The target is a (4Fe-4S)-binding protein from Syntrophobacterales bacterium CG23_combo_of_CG06-09_8_20_14_all_48_27.

Target sequence: MKGSDFCLLVTEPTPFGLNDLKLAVEMVRKLGVPLGVLINCSDIGDRKVWQYCEIEKIPLLMEIPFERRIAVAYSKGVPLVEEIPEYRKRFQDLYCHMENKVREKSE

Starting minibinder sequence: NDSDFFSILFLFDGSGEIFPFSLKRDDGESAARAIERMIRILSILIDLLNIARDFSKSDKARRSIKKMIKAFRQARRQLIRALKELQQ

All structures and substitution effects described here come from computation, not from experiment.

The first binder mutant changes L to I at position 11, D to P at 13 and N to I at 50. It comes out ahead in the prediction and becomes the reference. The starting design has no reliably modelled placement, whereas now the binder's helical I50 rests on target P79 and V81, and its loop residue I11 meets target D5. Isoleucine plausibly suits the nonpolar P79/V81 patch better than asparagine, though its contribution is not isolated.

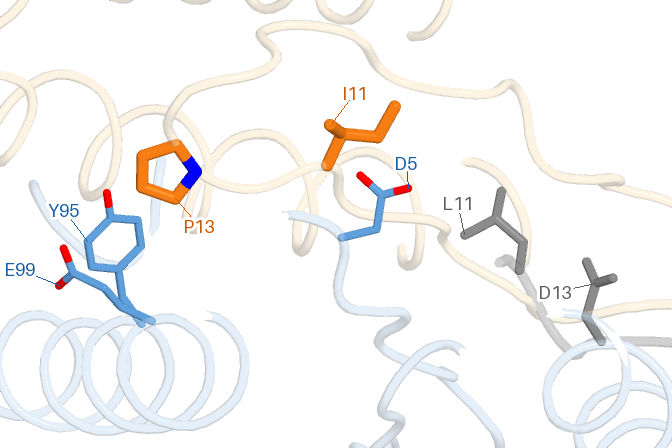
L to I at 11 and D to P at 13 near target D5, Y95 and E99, with the old binder overlaid on the new placement (old side chains gray, new orange, target blue). These views use one predicted model apiece and draw its polar contacts as dashes; the discussion ignores those that don't recur across predictions.

Changing F to L at position 6, S to H at 7, F to L at 12 and D to N at 47 is predicted to impair binding. Binder N47 keeps the aspartate's hydrogen bonds to the backbone of target L80 and V81 but loses the one to Y74. That loss may outweigh a new backbone hydrogen bond between binder H7 and target V10.

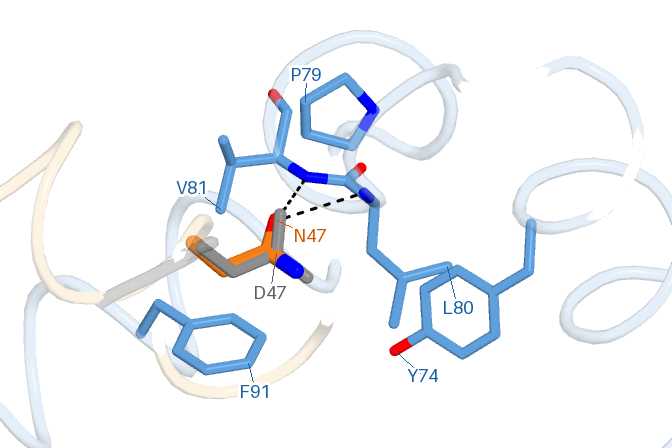
D to N at 47, with target Y74, P79, L80, V81 and F91.

D to R at position 4 is predicted to be neutral, so the reference stays. Binder D4 lies against target F16, while R4 finds no lasting partner, suggesting that this loop contact matters little.

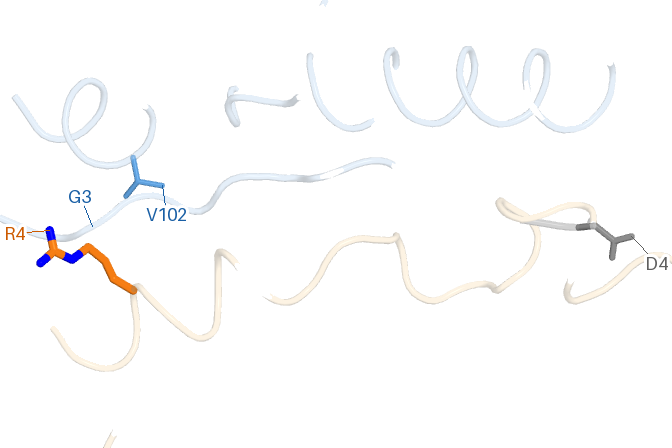
D to R at 4, overlaid, with target G3 and V102.

F to R at position 12 is predicted to improve binding and is carried forward. Binder F12 only grazes target S4 and D5, but R12 forms a salt bridge with D5, hydrogen-bonds to S4 and leans on M1. A positive side chain appears to suit this polar, acidic segment. The binder also shifts, bringing its F6 onto target L9, V10 and T11.

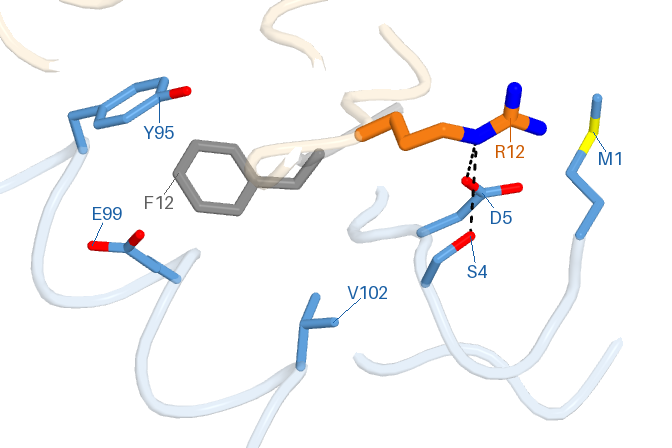
F to R at 12, with target M1, S4 and D5.

A mutant combining D to S at position 4, I to Y at 44, I to M at 51 and R to K at 73 falls far behind in the prediction. No dependable complex emerges. In the reference, binder I44 nestles among target L38, N40 and I64, and binder I51 spans target V81, R88, F91, Q92 and Y95. Tyrosine may be too bulky for the first site, although the other substitutions could share the blame.

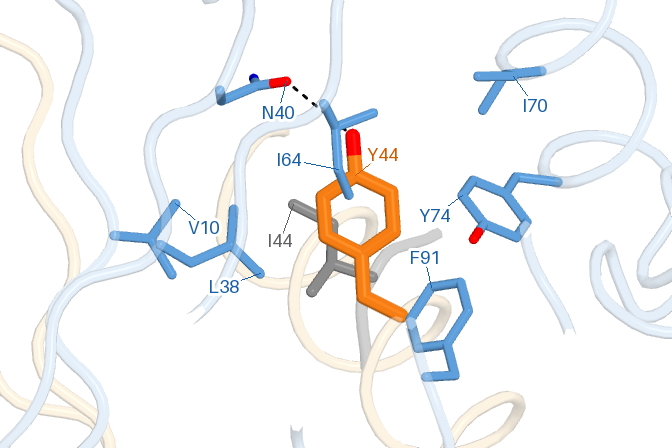
I to Y at 44, with target V10, L38, N40, I64 and Y74.

With S to I at position 3, I to H at 44, A to L at 52 and D to Q at 54, the binder underperforms badly in silico. Its H44 gains hydrogen bonds to target N40 and Y74 but leaves L38. Its Q54 offers target R88 a hydrogen bond where D54 makes a salt bridge. A polar ring in a largely hydrophobic pocket and the lost charge pair are both plausible costs.

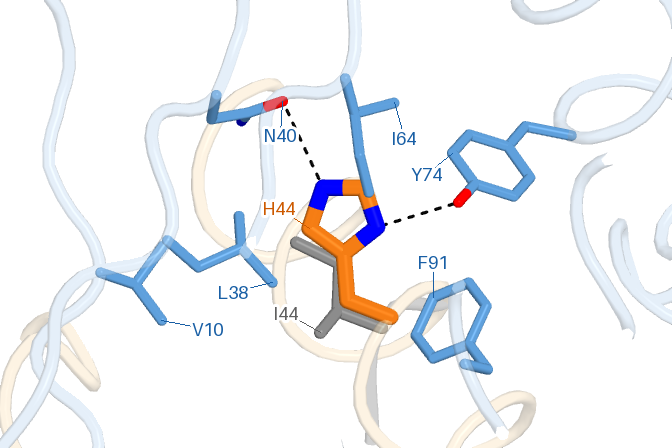
I to H at 44, with target L38, N40, I64 and Y74.

R to E at position 12, R to Q at 40, S to T at 43 and L to P at 48 are together predicted to be strongly deleterious. The binder can no longer be placed with confidence. This mutant removes the arginines that pair with target D5 and E12, and puts a helix-breaking proline where binder L48 meets target F91 and L94. Any of these could be responsible.

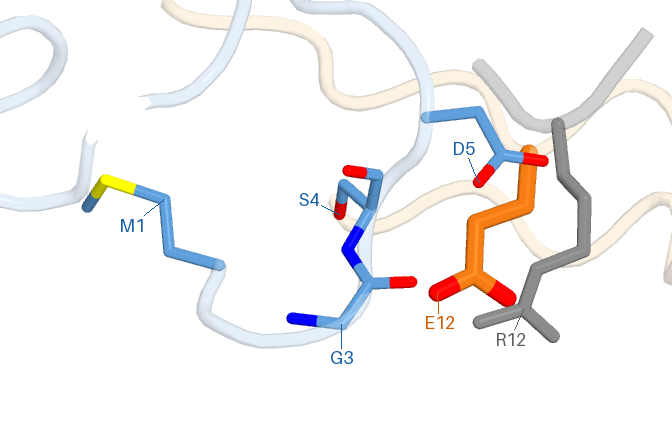
R to E at 12, with target M1, G3, S4 and D5.

The mutant with L to V at position 48 and F to N at 55 outperforms the reference in silico and replaces it. Binder V48 keeps target F91 and trades L94 for L8. Binder F55 lies across target Q92, Y95 and C96, whereas N55 hydrogen-bonds to Q92 and still touches Y95. The smaller side chains may let the helix seat better, since binder I44 now also reaches target Y74.

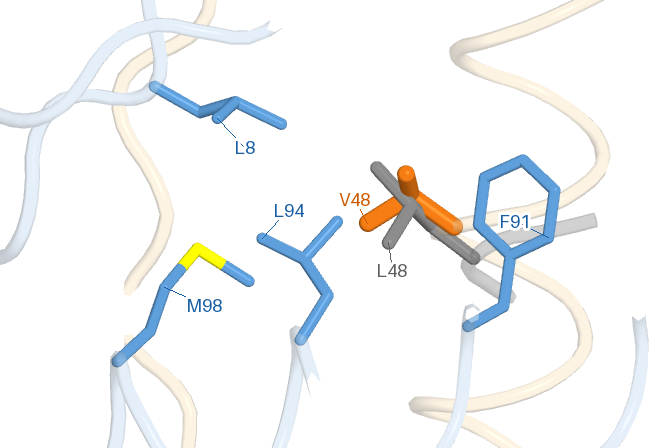
L to V at 48, with target L8, F91, L94 and M98.

Substituting F to M at position 10, R to N at 12 and I to W at 51 is predicted to impair binding severely. Binder N12 lacks the salt bridge to target D5, and W51 gives up the isoleucine's contacts with target V81 and R88. Binder D47 and I50 also lose their hold on V81, so the large indole may pry the helix away.

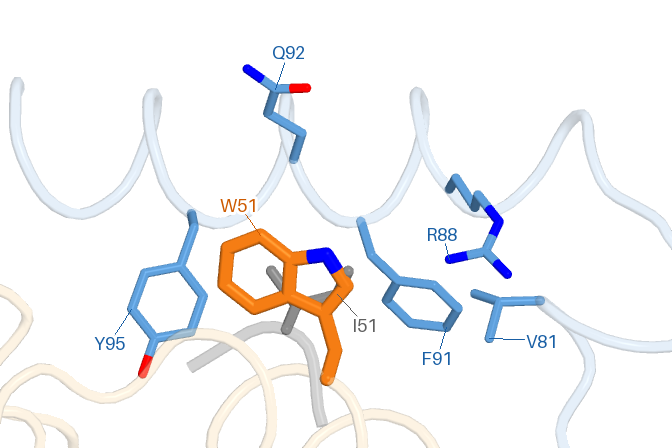
I to W at 51, with target V81, R88, F91, Q92 and Y95.

F to S at position 10, D to E at 26, I to T at 41 and S to N at 64 are jointly predicted to be beneficial, giving a new reference. The binder repositions, and its S10 gives up the phenylalanine's contacts with target C7 and L31. Binder E26 reaches target F16, which the shorter aspartate does not, and T41 sits against target V10, which I41 only brushes. Binder R37 gains target E12, while position 64 stays off the interface. The gain may come from the overall reseating.

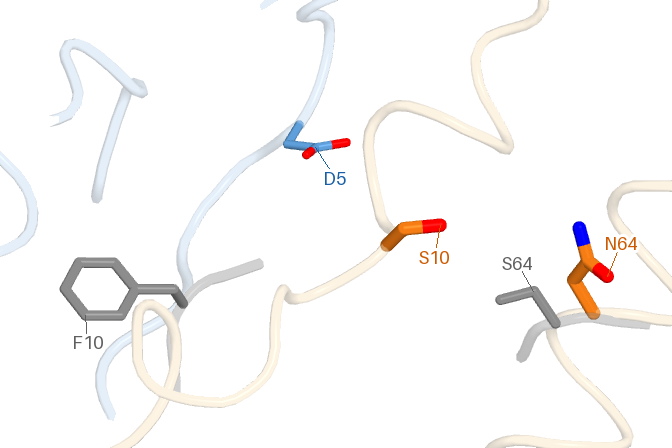
F to S at 10 and S to N at 64, overlaid, with target D5.

E to M at position 29 comes out level in the prediction and is not kept. Either side chain rests on target F16, and binder R37 now touches it too. Extra hydrophobicity here seems to bring no advantage.

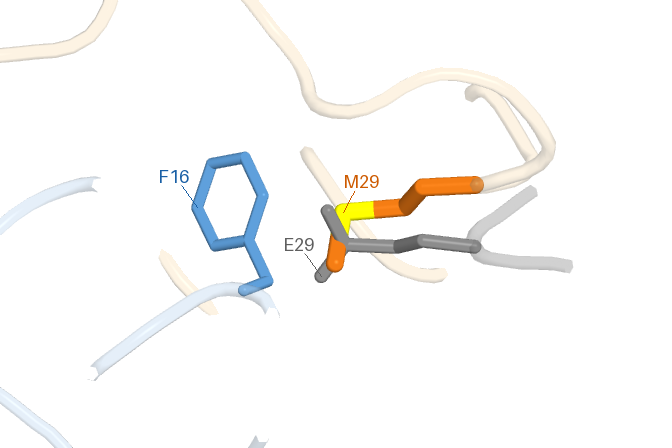
E to M at 29, with target F16.

Combining L to V at position 9, E to M at 29 and I to V at 44 is predicted to be neutral, and the reference stands. Binder V44 retains target L38, I64, Y74 and F91 but loses V10 and N40. The binder shifts, and its V9 makes a backbone hydrogen bond with target L8. The pocket seems to tolerate a smaller aliphatic residue, though gains elsewhere could mask a cost.

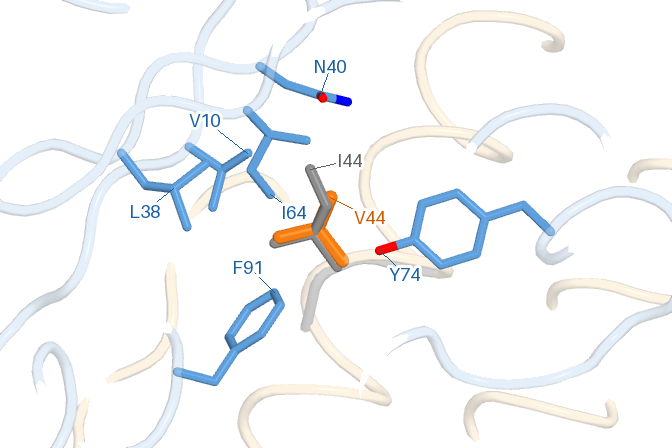
I to V at 44, with target V10, L38, N40, I64, Y74 and F91.

A mutant with I to S at position 11, G to N at 28 and A to P at 52 underperforms in silico. Binder S11 loses a faint contact with target F6, N28 settles on target F16, and P52 still touches target Y95. However, binder I51 slips off target V81 and R88, and binder I44 off target F91, perhaps because proline distorts their helix.

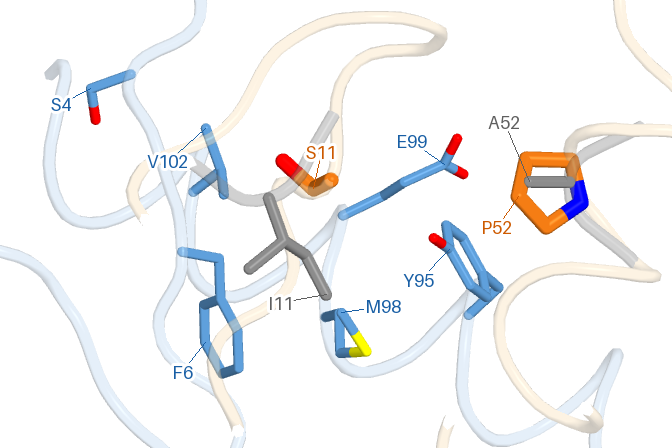
I to S at 11 and A to P at 52, overlaid, with target F6, Y95 and M98.

L to R at position 9, R to A at 40 and I to P at 50 put the binder far behind in the prediction. It has no credible docking arrangement. Binder L9 lacks a stable target contact in the reference, so likelier causes are the loss of R40's salt bridge to target E12 and a helical proline where I50 covers target P79 and V81.

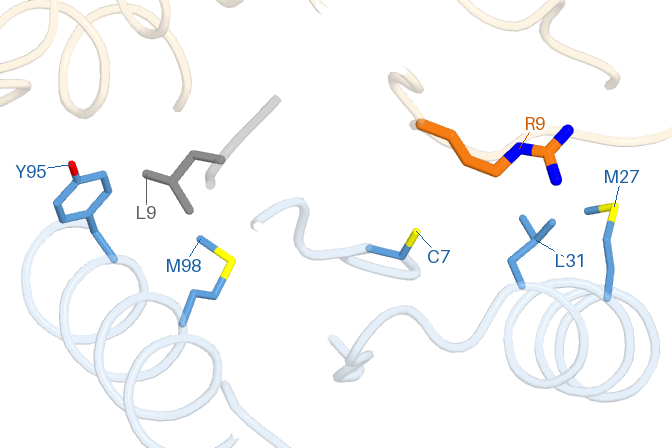
L to R at 9, overlaid on the reference placement, with target C7, M27 and L31.

I to G at position 8 roughly matches the reference in silico and is not adopted. Binder I8 skims target F6, while G8 skims target L8, L9 and V10. A shift brings binder F21 onto target C7, L9 and A24, with no net predicted benefit.

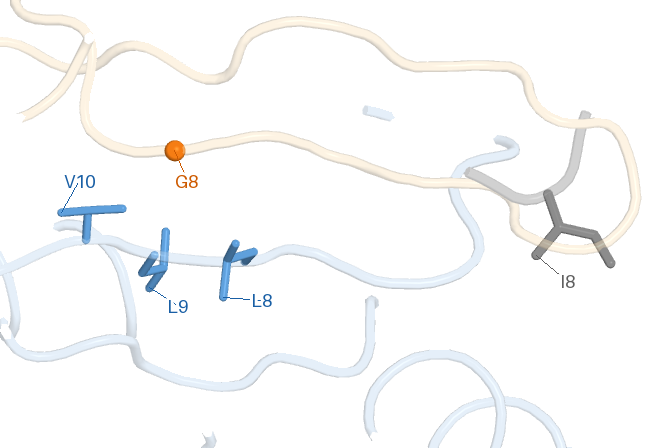
I to G at 8, overlaid, with target L8, L9 and V10.

D to V at position 47 is predicted to be highly deleterious. Binder V47 still contacts target P79, V81 and F91, but cannot make the aspartate's hydrogen bonds to Y74 and the L80 and V81 backbone. The binder moves, and its R37 loses a salt bridge to target D20. Because this substitution stands alone, it is good evidence that the polar network of D47 anchors the helix.

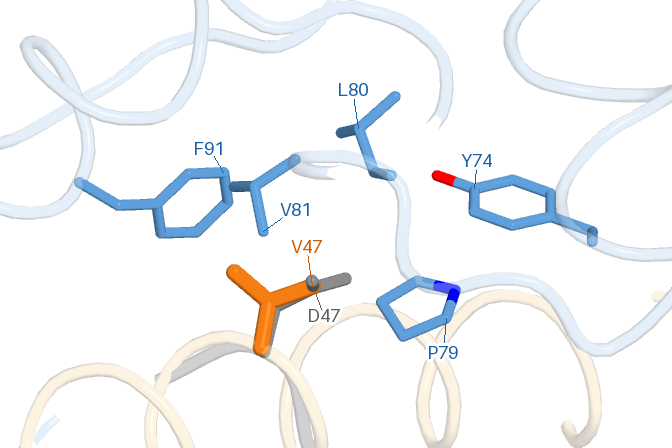
D to V at 47, with target Y74, P79, L80, V81 and F91.

The best design overall is the last reference, which comes out far ahead of the start in the prediction and has a confidently modelled interface. Its substituted residues are S10, I11, R12, P13, E26, T41, V48, I50, N55 and N64.

Final sequence: NDSDFFSILSIRPGSGEIFPFSLKREDGESAARAIERMIRTLSILIDVLIIARDNSKSDKARRNIKKMIKAFRQARRQLIRALKELQQ

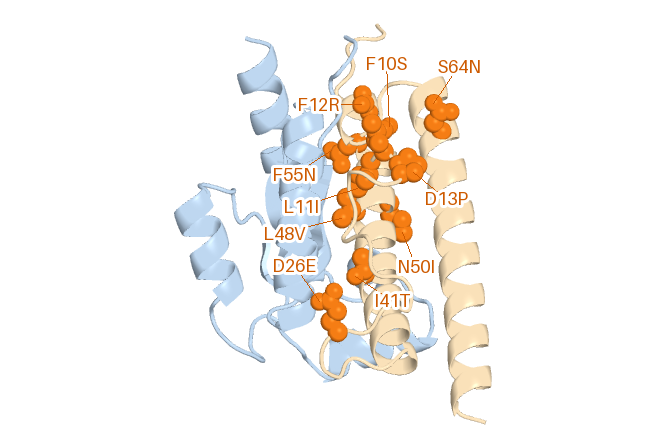
The final complex, with the target pale blue, the binder pale orange and side chains that differ from the start as orange spheres.

For this target, the predictions favor an interface carried by the binder's second helix. At its center is D47, hydrogen-bonded to target Y74 and the L80/V81 backbone. Branched aliphatic side chains surround it: isoleucine, or perhaps valine, at 44 for the target's L38/I64/Y74 pocket, V48 for target L8 and F91, I50 for target P79 and V81, and I51 for target V81, F91 and Y95.

Around this core, the favored binder matches charges, pairing its R12 with target D5, R37 with target D20, R40 with target E12 and D54 with target R88, while its N55 hydrogen-bonds to target Q92. Of these positions, only 12 and 47 are tested by single substitutions, so the other preferences are inferred from combined mutants and modelled contacts. The lone substitutions at binder positions 4, 8 and 29 make little difference.

The predictions disfavor replacing D47, and they also go against mutants that remove the salt bridges, put aromatic rings at 44 or 51, or introduce proline into the helix at 48, 50 or 52.